# Designing a nanobody against ribosomal protein uS17

The target is the bacterial small ribosomal subunit protein uS17.

Target sequence: MERGQRKVRIGTVVSNKMQKTIVVAVEDKFRHPLYGKIVKRTKKYKVHDENNICNVGDVVKIMETRPLSKEKRWRLVEVIKKAE

Starting nanobody, numbered sequentially along the chain: QVQLVETGGGLVQAGGSLRLSCAASGNIKGFYLTGWFRQAPGKQRELVAAIILQVFPNYADSVKGRFTISRDNTKGSVYLQMNSLKPEDTAVYYCAALDVNRNGDARYYWGRGTQVTVSS

Structure prediction before any mutation:
């Protein structure tokens, strides 16, 4: 059972307007290929939330998955912290 | 522990403006989220405006174009400029700060809230 490793990220929900879809903001770090120093980037991912359980501000764990649509390649694993 | 204290709330006429400020007892500049939530009677608390990942402003659709969040360069304290206020903006406004460590442990800190009342 070798599908390659699935990426996991922690981020904050920034939108929950779409059915079964949240937008999650995530901080990525990478080493610059020329200069070698660590660079931070923010990215937003469309994430599948089957049961519409997330609210804006929640901290979530998300996992890379097979494409669910043209833009949706991540799914909700769990809500780590609700904004309440 | 971080304590947050809101100021600048009050009663204002529709179409008016208010500026909210949030004082923090510690440095919140590096926090994952700093910003403002609000809660009207009988409704769930909702995000109004926040700076996420120290750089990314996020606004509720209902306030876009009318509200502006800003942050000072020192401790990361936040301000909310509220223009063109409407009666539906009436709520208790809470300053919020979210700390997330490298293990994924997350903690929200909340102020006690400041009342904003917008009359017709």
């Amino acid at each position: 059972m070798e599908r390659g490793q699935r990426k996991v990220r922690i981020g904050t929900v920034v939108s929950n307007k779409m059915q079964k879809t949240i937008v999650v903001a995530v901080e990525d770090k990478f080493r610059h290929p020329l200069y070698g120093k660590i660079v931070k980037r923010t990215k937003k991912y469309k994430v599948h939330d089957e049961n519409n359980i997330c609210n804006v501000g929640d901290v979530v764990k998300i996992m890379e998955t097979r494409p669910l649509s043209k833009e949706k390649r991540w799914r909700l694993v769990e809500v780590i912290k609700k904004a309440e | 522990q971080v304590q947050l204290v809101e100021t600048g709330g009050g009663l204002v006429q529709a179409g008016g403006s208010l500026r909210l400020s949030c004082a923090a007892s510690g440095n919140i500049k590096g926090f994952y989220l700093t910003g403002w939530f609000r809660q009207a009677p009988g409704k769930q608390r909702e995000l109004v405006a926040a700076i996420i990942l120290q750089v990314f402003p996020n606004y509720a659709d209902s306030v876009k174009g009318r509200f502006t969040i800003s942050r000072d360069n020192t401790k990361g304290s936040v301000y909310l400029q509220m223009n063109s206020l409407k009666p539906e903006d009436t709520a208790v406004y809470y300053c919020a700060a979210l700390d997330v460590n490298r293990n994924g442990d997350a903690r929200y800190y909340w102020g006690r809230g400041t009342q904003v009342t917008v009359s017709s």

All structures and binding outcomes here are computed predictions, not measurements.

## Step 1: p.Leu53Asn and p.Gln54Arg

Both replacements lie in the binder's CDR2. Leu53 rests on target strand residues Ala25, Val26, Glu27 and Thr42, while Gln54 grazes Glu27. Predicted binding falls far behind that of the running best, the starting design. No reliable pose emerges; lost hydrophobic packing is a plausible cause, though either replacement could contribute.

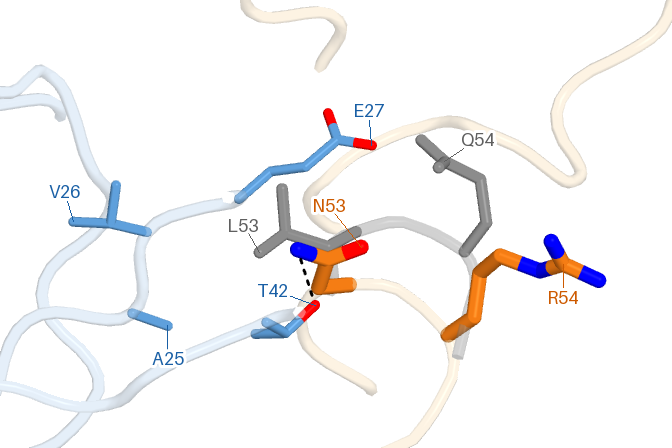
Replacements p.Leu53Asn and p.Gln54Arg, with old side chains gray, new ones orange, and target Ala25, Val26, Glu27 and Thr42 blue. Throughout, dashed lines are the polar contacts of just the one model drawn; only those that persist from model to model count as bonds in the text.

## Step 2: p.Leu53Asn and p.Phe56Tyr

The same asparagine now accompanies a change at CDR2 Phe56, which lies against target Val14 and Lys44. With both adopted, the binder is expected to hold much more loosely. Its placement is uncertain, and suspicion falls on the recurring loss of leucine.

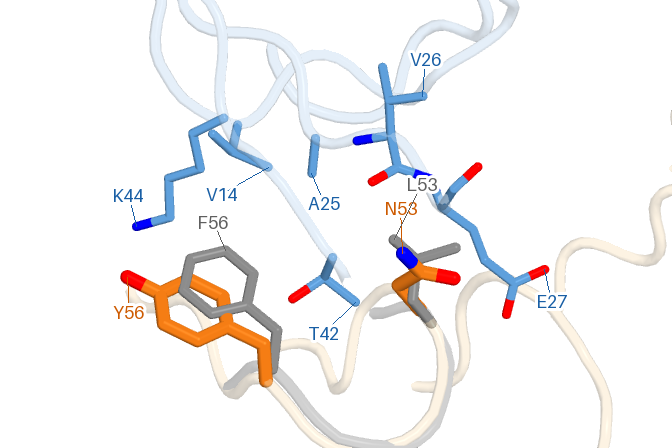
Replacements p.Leu53Asn and p.Phe56Tyr, overlaid on the earlier pose near target Val14, Ala25, Thr42 and Lys44.

## Step 3: p.Gln54Arg and p.Ala106Pro

Binder Gln54 only brushes target Glu27, whereas CDR3 Ala106 sits against target Val59 and Lys81. Modelled binding deteriorates sharply. The complex is poorly defined, perhaps because proline constrains CDR3, although the arginine may also matter.

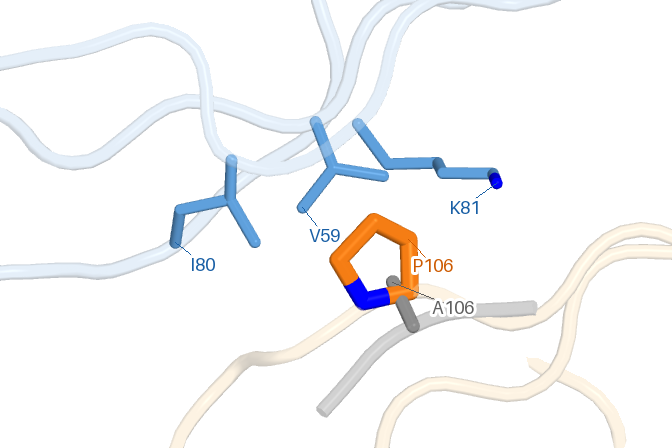
Replacement p.Ala106Pro, overlaid on the earlier pose beside target Val59, Ile80 and Lys81.

## Step 4: p.Phe56Tyr and p.Ala106Pro

This pair alters the ring on target Val14 and Lys44 and the methyl on target Val59 and Lys81. Versus the running best, the variant is predicted to be the weaker binder. Tyr56 shifts onto target Thr42, while Pro106 keeps alanine's partners and adds target Ile80. These contacts do not clearly explain the decline.

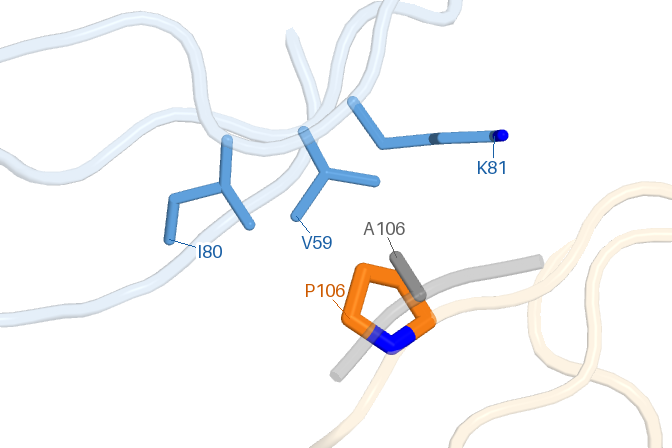
Replacement p.Ala106Pro with target Val59, Ile80 and Lys81.

## Step 5: p.Tyr32Asp and p.Arg102Ser

CDR1 Tyr32 skims target Thr12, and CDR3 Arg102 has no lasting partner. Computed recognition of the target is far poorer, with no dependable pose. Such sparse contacts cannot account for this; the more negative charge or altered loop shapes might.

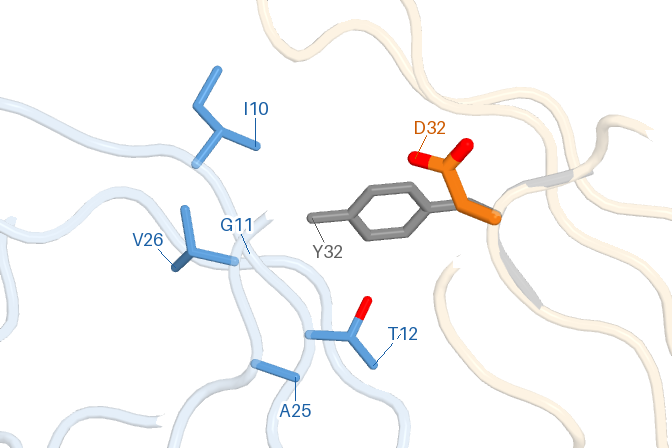
Replacement p.Tyr32Asp, overlaid on the earlier pose near target Ile10, Gly11 and Thr12.

## Step 6: p.Leu33Trp

CDR1 Leu33 lightly touches target Thr12 and Gly57. Predicted binding trails the running best by a wide margin. The nanobody finds no convincing position, suggesting there is too little room for an indole here.

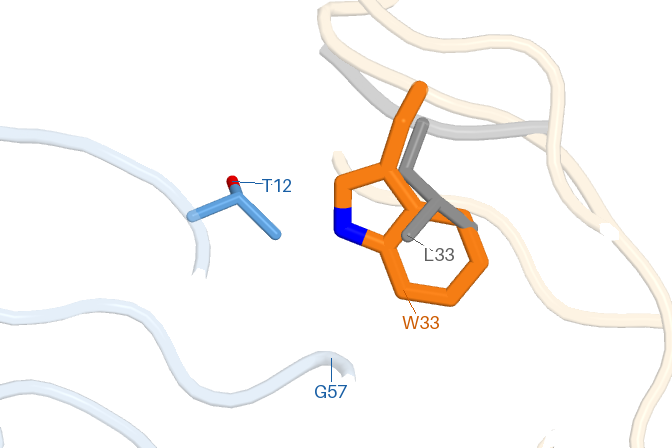
Replacement p.Leu33Trp, overlaid on the earlier pose by target Thr12 and Gly57.

## Step 7: p.Leu53Asn and p.Asn103Arg

Binder Leu53 covers the target patch around Ala25 and Thr42, while CDR3 Asn103 makes no persistent contact. Once both change, the binder is expected to bind far more loosely. The pose is unresolved, as in the earlier pairs containing Asn53.

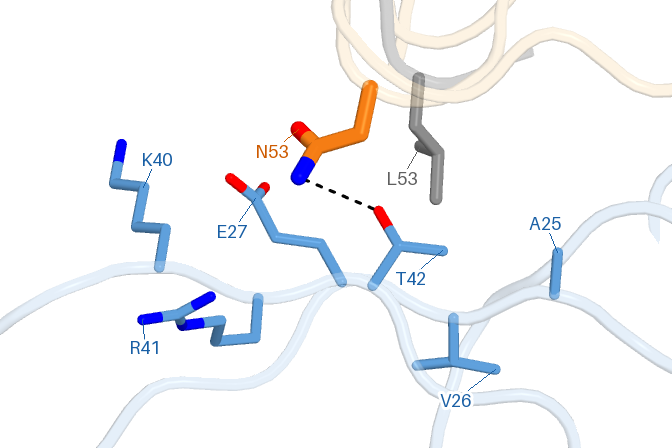
Replacement p.Leu53Asn near target Ala25, Val26, Glu27 and Thr42.

## Step 8: p.Ala106Pro

Only the alanine facing target Val59 and Lys81 changes here. Predicted binding deteriorates greatly, and no trustworthy complex results. Proline alone therefore suffices for the loss, possibly because its ring restricts the CDR3 backbone and removes an amide hydrogen.

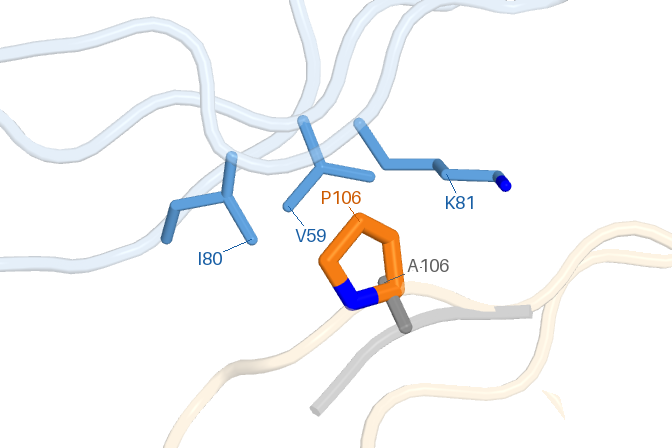
Replacement p.Ala106Pro, superposed on the earlier pose with target Val59, Ile80 and Lys81.

## Step 9: p.Gly104Leu and p.Ala106Ser

In CDR3, Gly104 just reaches target Ile10 and Ile80, near Ala106 on target Val59 and Lys81. The variant is modelled as much the weaker binder, without a settled pose. Leucine may hinder a turn that needs glycine, or serine may suit the nonpolar contact poorly.

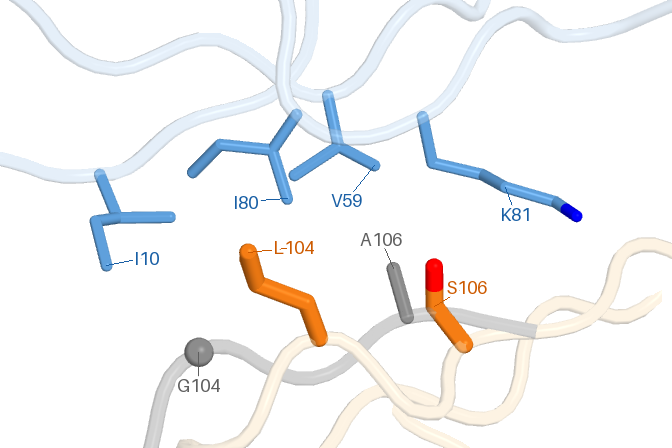
Replacements p.Gly104Leu and p.Ala106Ser with target Ile10, Val59, Ile80 and Lys81.

## Step 10: p.Arg102Asn and p.Ala106Asp

Binder Arg102 lacks a stable contact, and Ala106 meets target Val59 and Lys81. Predicted recognition is much poorer, and the placement is unreliable. Aspartate could in principle pair with that lysine, but burying a charge against valine may cost more. Losing the arginine could also contribute.

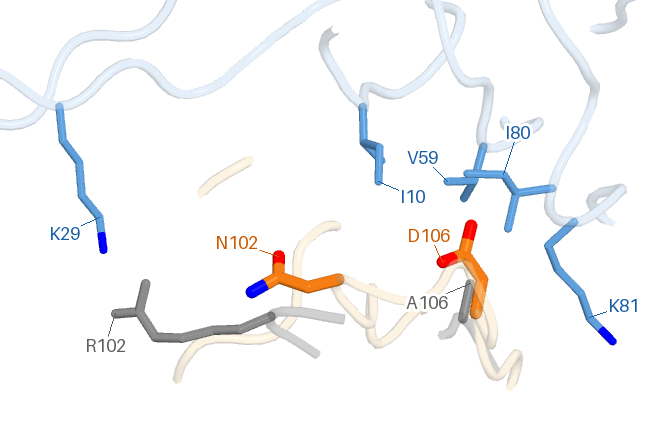
Replacements p.Arg102Asn and p.Ala106Asp, overlaid on the earlier pose near target Val59, Ile80 and Lys81.

## Step 11: p.Tyr32Leu and p.Ile52Val

Binder Tyr32 grazes target Thr12, while CDR2 Ile52 packs against target Thr12 and Val14. Computed binding trails that of the running best. Both new side chains merely brush Thr12, and position 52 no longer reaches Val14. Shortening the isoleucine is the likelier cause, though it is not tested alone.

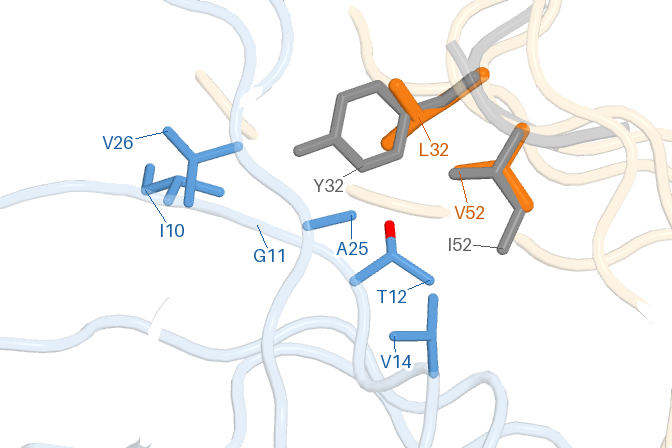
Replacements p.Tyr32Leu and p.Ile52Val near target Thr12 and Val14.

## Step 12: p.Phe56Tyr and p.Tyr108Ile

Binder Phe56 contacts target Val14 and Lys44. CDR3 Tyr108 hydrogen-bonds to the target's Gly57 backbone and lies against its Lys82 and Ala83. With both replaced, the binder is predicted to hold far more loosely. No clear pose remains, plausibly because isoleucine offers neither the ring nor the hydroxyl of Tyr108.

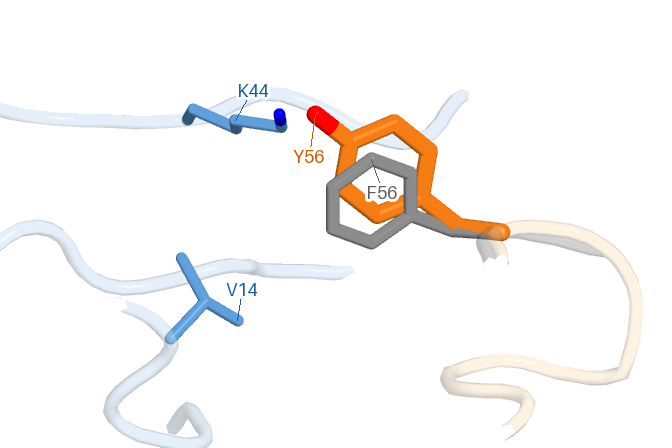
Replacement p.Phe56Tyr, overlaid on the earlier pose beside target Val14 and Lys44.

## Step 13: p.Leu53Asn

The leucine on target Ala25, Val26, Glu27 and Thr42 is now replaced by itself. Modelled binding deteriorates severely, leaving the complex undefined. A polar amide probably cannot reproduce leucine's hydrophobic packing, which could also explain steps 1, 2 and 7.

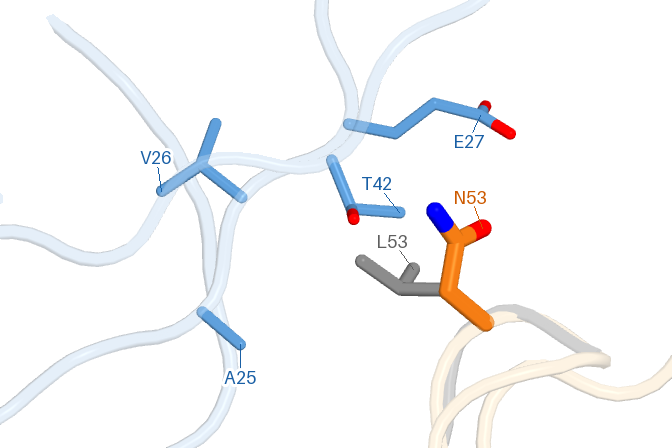
Replacement p.Leu53Asn, superposed on the earlier pose with target Ala25, Val26, Glu27 and Thr42.

## Step 14: p.Tyr32Ser and p.Phe56Tyr

Binder Tyr32 skims target Thr12, and Phe56 rests on target Val14 and Lys44. Versus the running best, this variant is predicted to be the stronger binder, and both replacements are carried forward.

Ser32 still grazes Thr12. Tyr56 packs against target Ala25, Thr42 and Lys44 and hydrogen-bonds to Thr42. Elsewhere, binder Gln54 gains a hydrogen bond to target Lys40, and binder Val100 settles onto target Val59. Tyrosine plausibly adds a polar anchor while keeping aromatic packing, and the smaller serine may let the loops adjust, but neither can be credited alone.

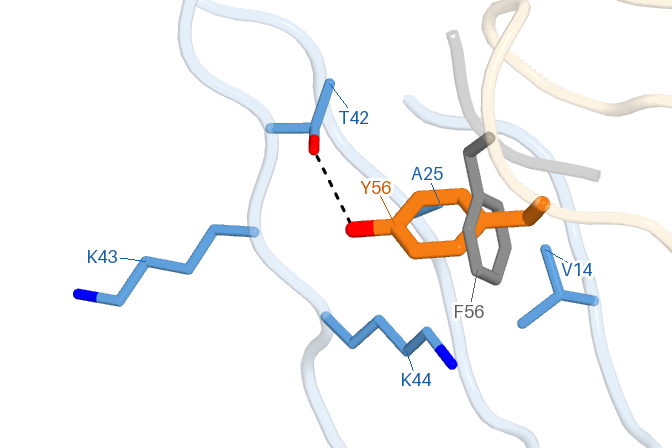
Replacement p.Phe56Tyr with target Val14, Ala25, Thr42 and Lys44.

## Step 15: p.Tyr108Phe

On the new running best, this removes the hydroxyl from binder Tyr108, which bonds to the backbone of target Gly57. Predicted recognition is far poorer, with no credible pose. Since the ring is retained, the hydrogen bond appears to be the important loss.

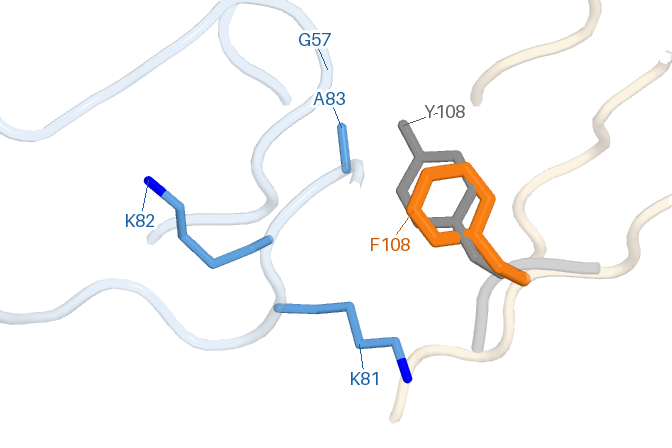
Replacement p.Tyr108Phe with target Gly57, Lys81, Lys82 and Ala83.

## Step 16: p.Asn58Ala

CDR2 Asn58 hydrogen-bonds to the backbone of target Val14. Predicted binding by the alanine variant surpasses that of the running best, so the replacement is kept.

Ala58 only brushes target Val14 and Val56. Binder Tyr56 now also packs against Val14, while binder Tyr108 loses contact with target Lys82. The smaller residue may let Tyr56 seat better, and asparagine's bond may not have repaid the cost of stripping water from its amide.

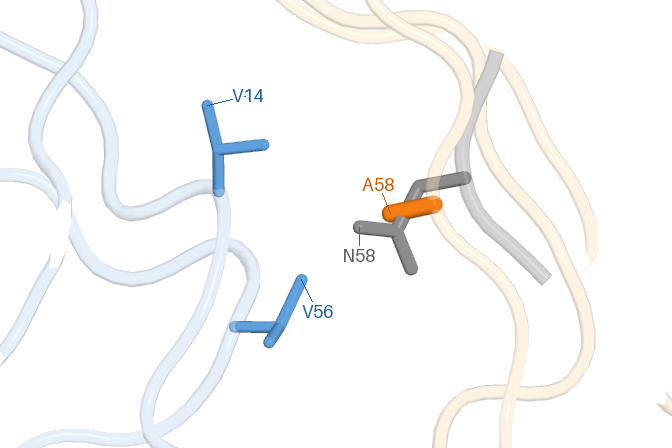
Replacement p.Asn58Ala with target Val14 and Val56.

## Step 17: p.Tyr108Val

Binder Tyr108 still bonds to target Gly57 and rests on target Ala83. With valine there, the binder is expected to bind much more loosely. It cannot be placed reliably, consistent with a short aliphatic side chain being unable to supply that hydrogen bond.

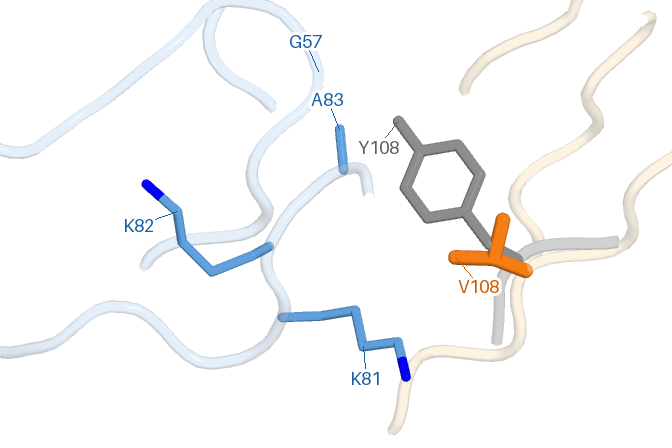
Replacement p.Tyr108Val, overlaid on the earlier pose near target Gly57, Lys82 and Ala83.

## Step 18: p.Ala58Trp

Binder Ala58 makes glancing contact with target Val14 and Val56. With tryptophan, computed binding deteriorates sharply. Trp58 restores a hydrogen bond to the Val14 backbone and packs against Val56, but binder Tyr56 loses its bond to target Thr42. The added bulk probably disturbs a more valuable neighbour.

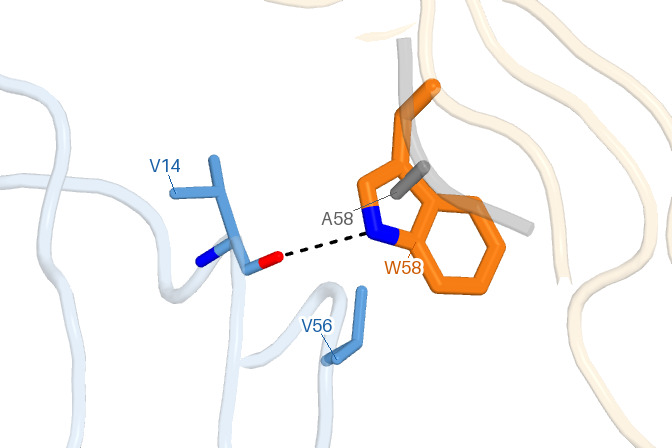
Replacement p.Ala58Trp with target Val14 and Val56.

## Step 19: p.Ser32Arg and p.Tyr56Pro

Binder Ser32 grazes target Thr12, while Tyr56 spans target Val14, Ala25, Thr42 and Lys44. Versus the running best, the variant is predicted to be the weaker binder.

Arg32 packs against and hydrogen-bonds to Thr12, but Pro56 has no lasting contact. Binder Val55 takes over Val14 and Lys44, and Tyr108 regains target Lys82. Binder Leu53 and Val100, however, lose target Val26 and Val59, respectively. The gains seem insufficient to replace the tyrosine, though the two replacements cannot be separated.

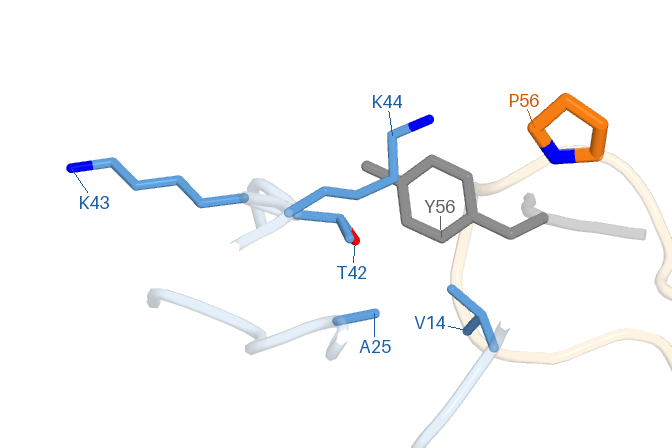
Replacement p.Tyr56Pro with target Val14, Ala25, Thr42 and Lys44.

## What the target wants from a binder

The overall best design carries p.Tyr32Ser, p.Phe56Tyr and p.Asn58Ala. It is predicted to bind far better than the start, through a confidently modelled interface.

Final sequence: QVQLVETGGGLVQAGGSLRLSCAASGNIKGFSLTGWFRQAPGKQRELVAAIILQVYPAYADSVKGRFTISRDNTKGSVYLQMNSLKPEDTAVYYCAALDVNRNGDARYYWGRGTQVTVSS

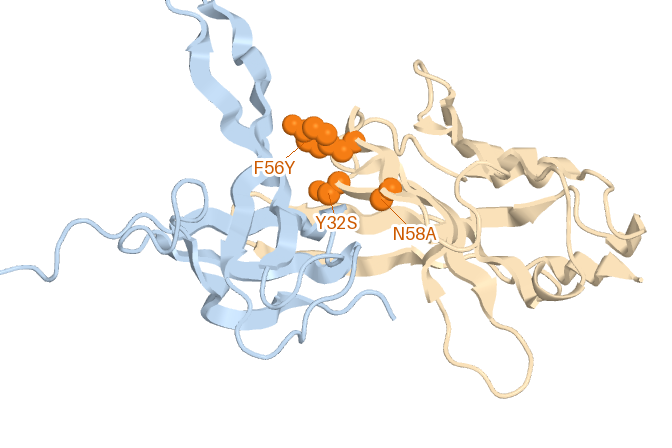
The final complex, with the target pale blue, the binder pale orange, and the side chains from p.Tyr32Ser, p.Phe56Tyr and p.Asn58Ala as orange spheres.

The predictions favor a CDR2 that lays hydrophobic side chains across the target's strands: Ile52 on target Thr12 and Val14, and Leu53 on target Ala25 to Glu27 and Thr42. They also favor binder Tyr56 bonded to target Thr42, in combination with Ser32, and a small alanine at binder position 58.

In CDR3, they favor Ala106 against target Val59 and Lys81, and Tyr108 with its hydroxyl available to the target's Gly57 backbone. Binder Leu98 and Val100 also cover Val59. Framework Phe37, Leu47 and Trp110 meet target Ala83, Val56 and Glu84, respectively, and binder Asp61 forms a salt bridge with target Lys17, although none of these supporting positions is varied.

The predictions argue against asparagine at binder position 53, tryptophan at 33 or 58, proline at 106, and losing the hydroxyl at 108. Polar residues at 106, valine at 52 and proline at 56 also look unfavorable, but only on the evidence of paired replacements.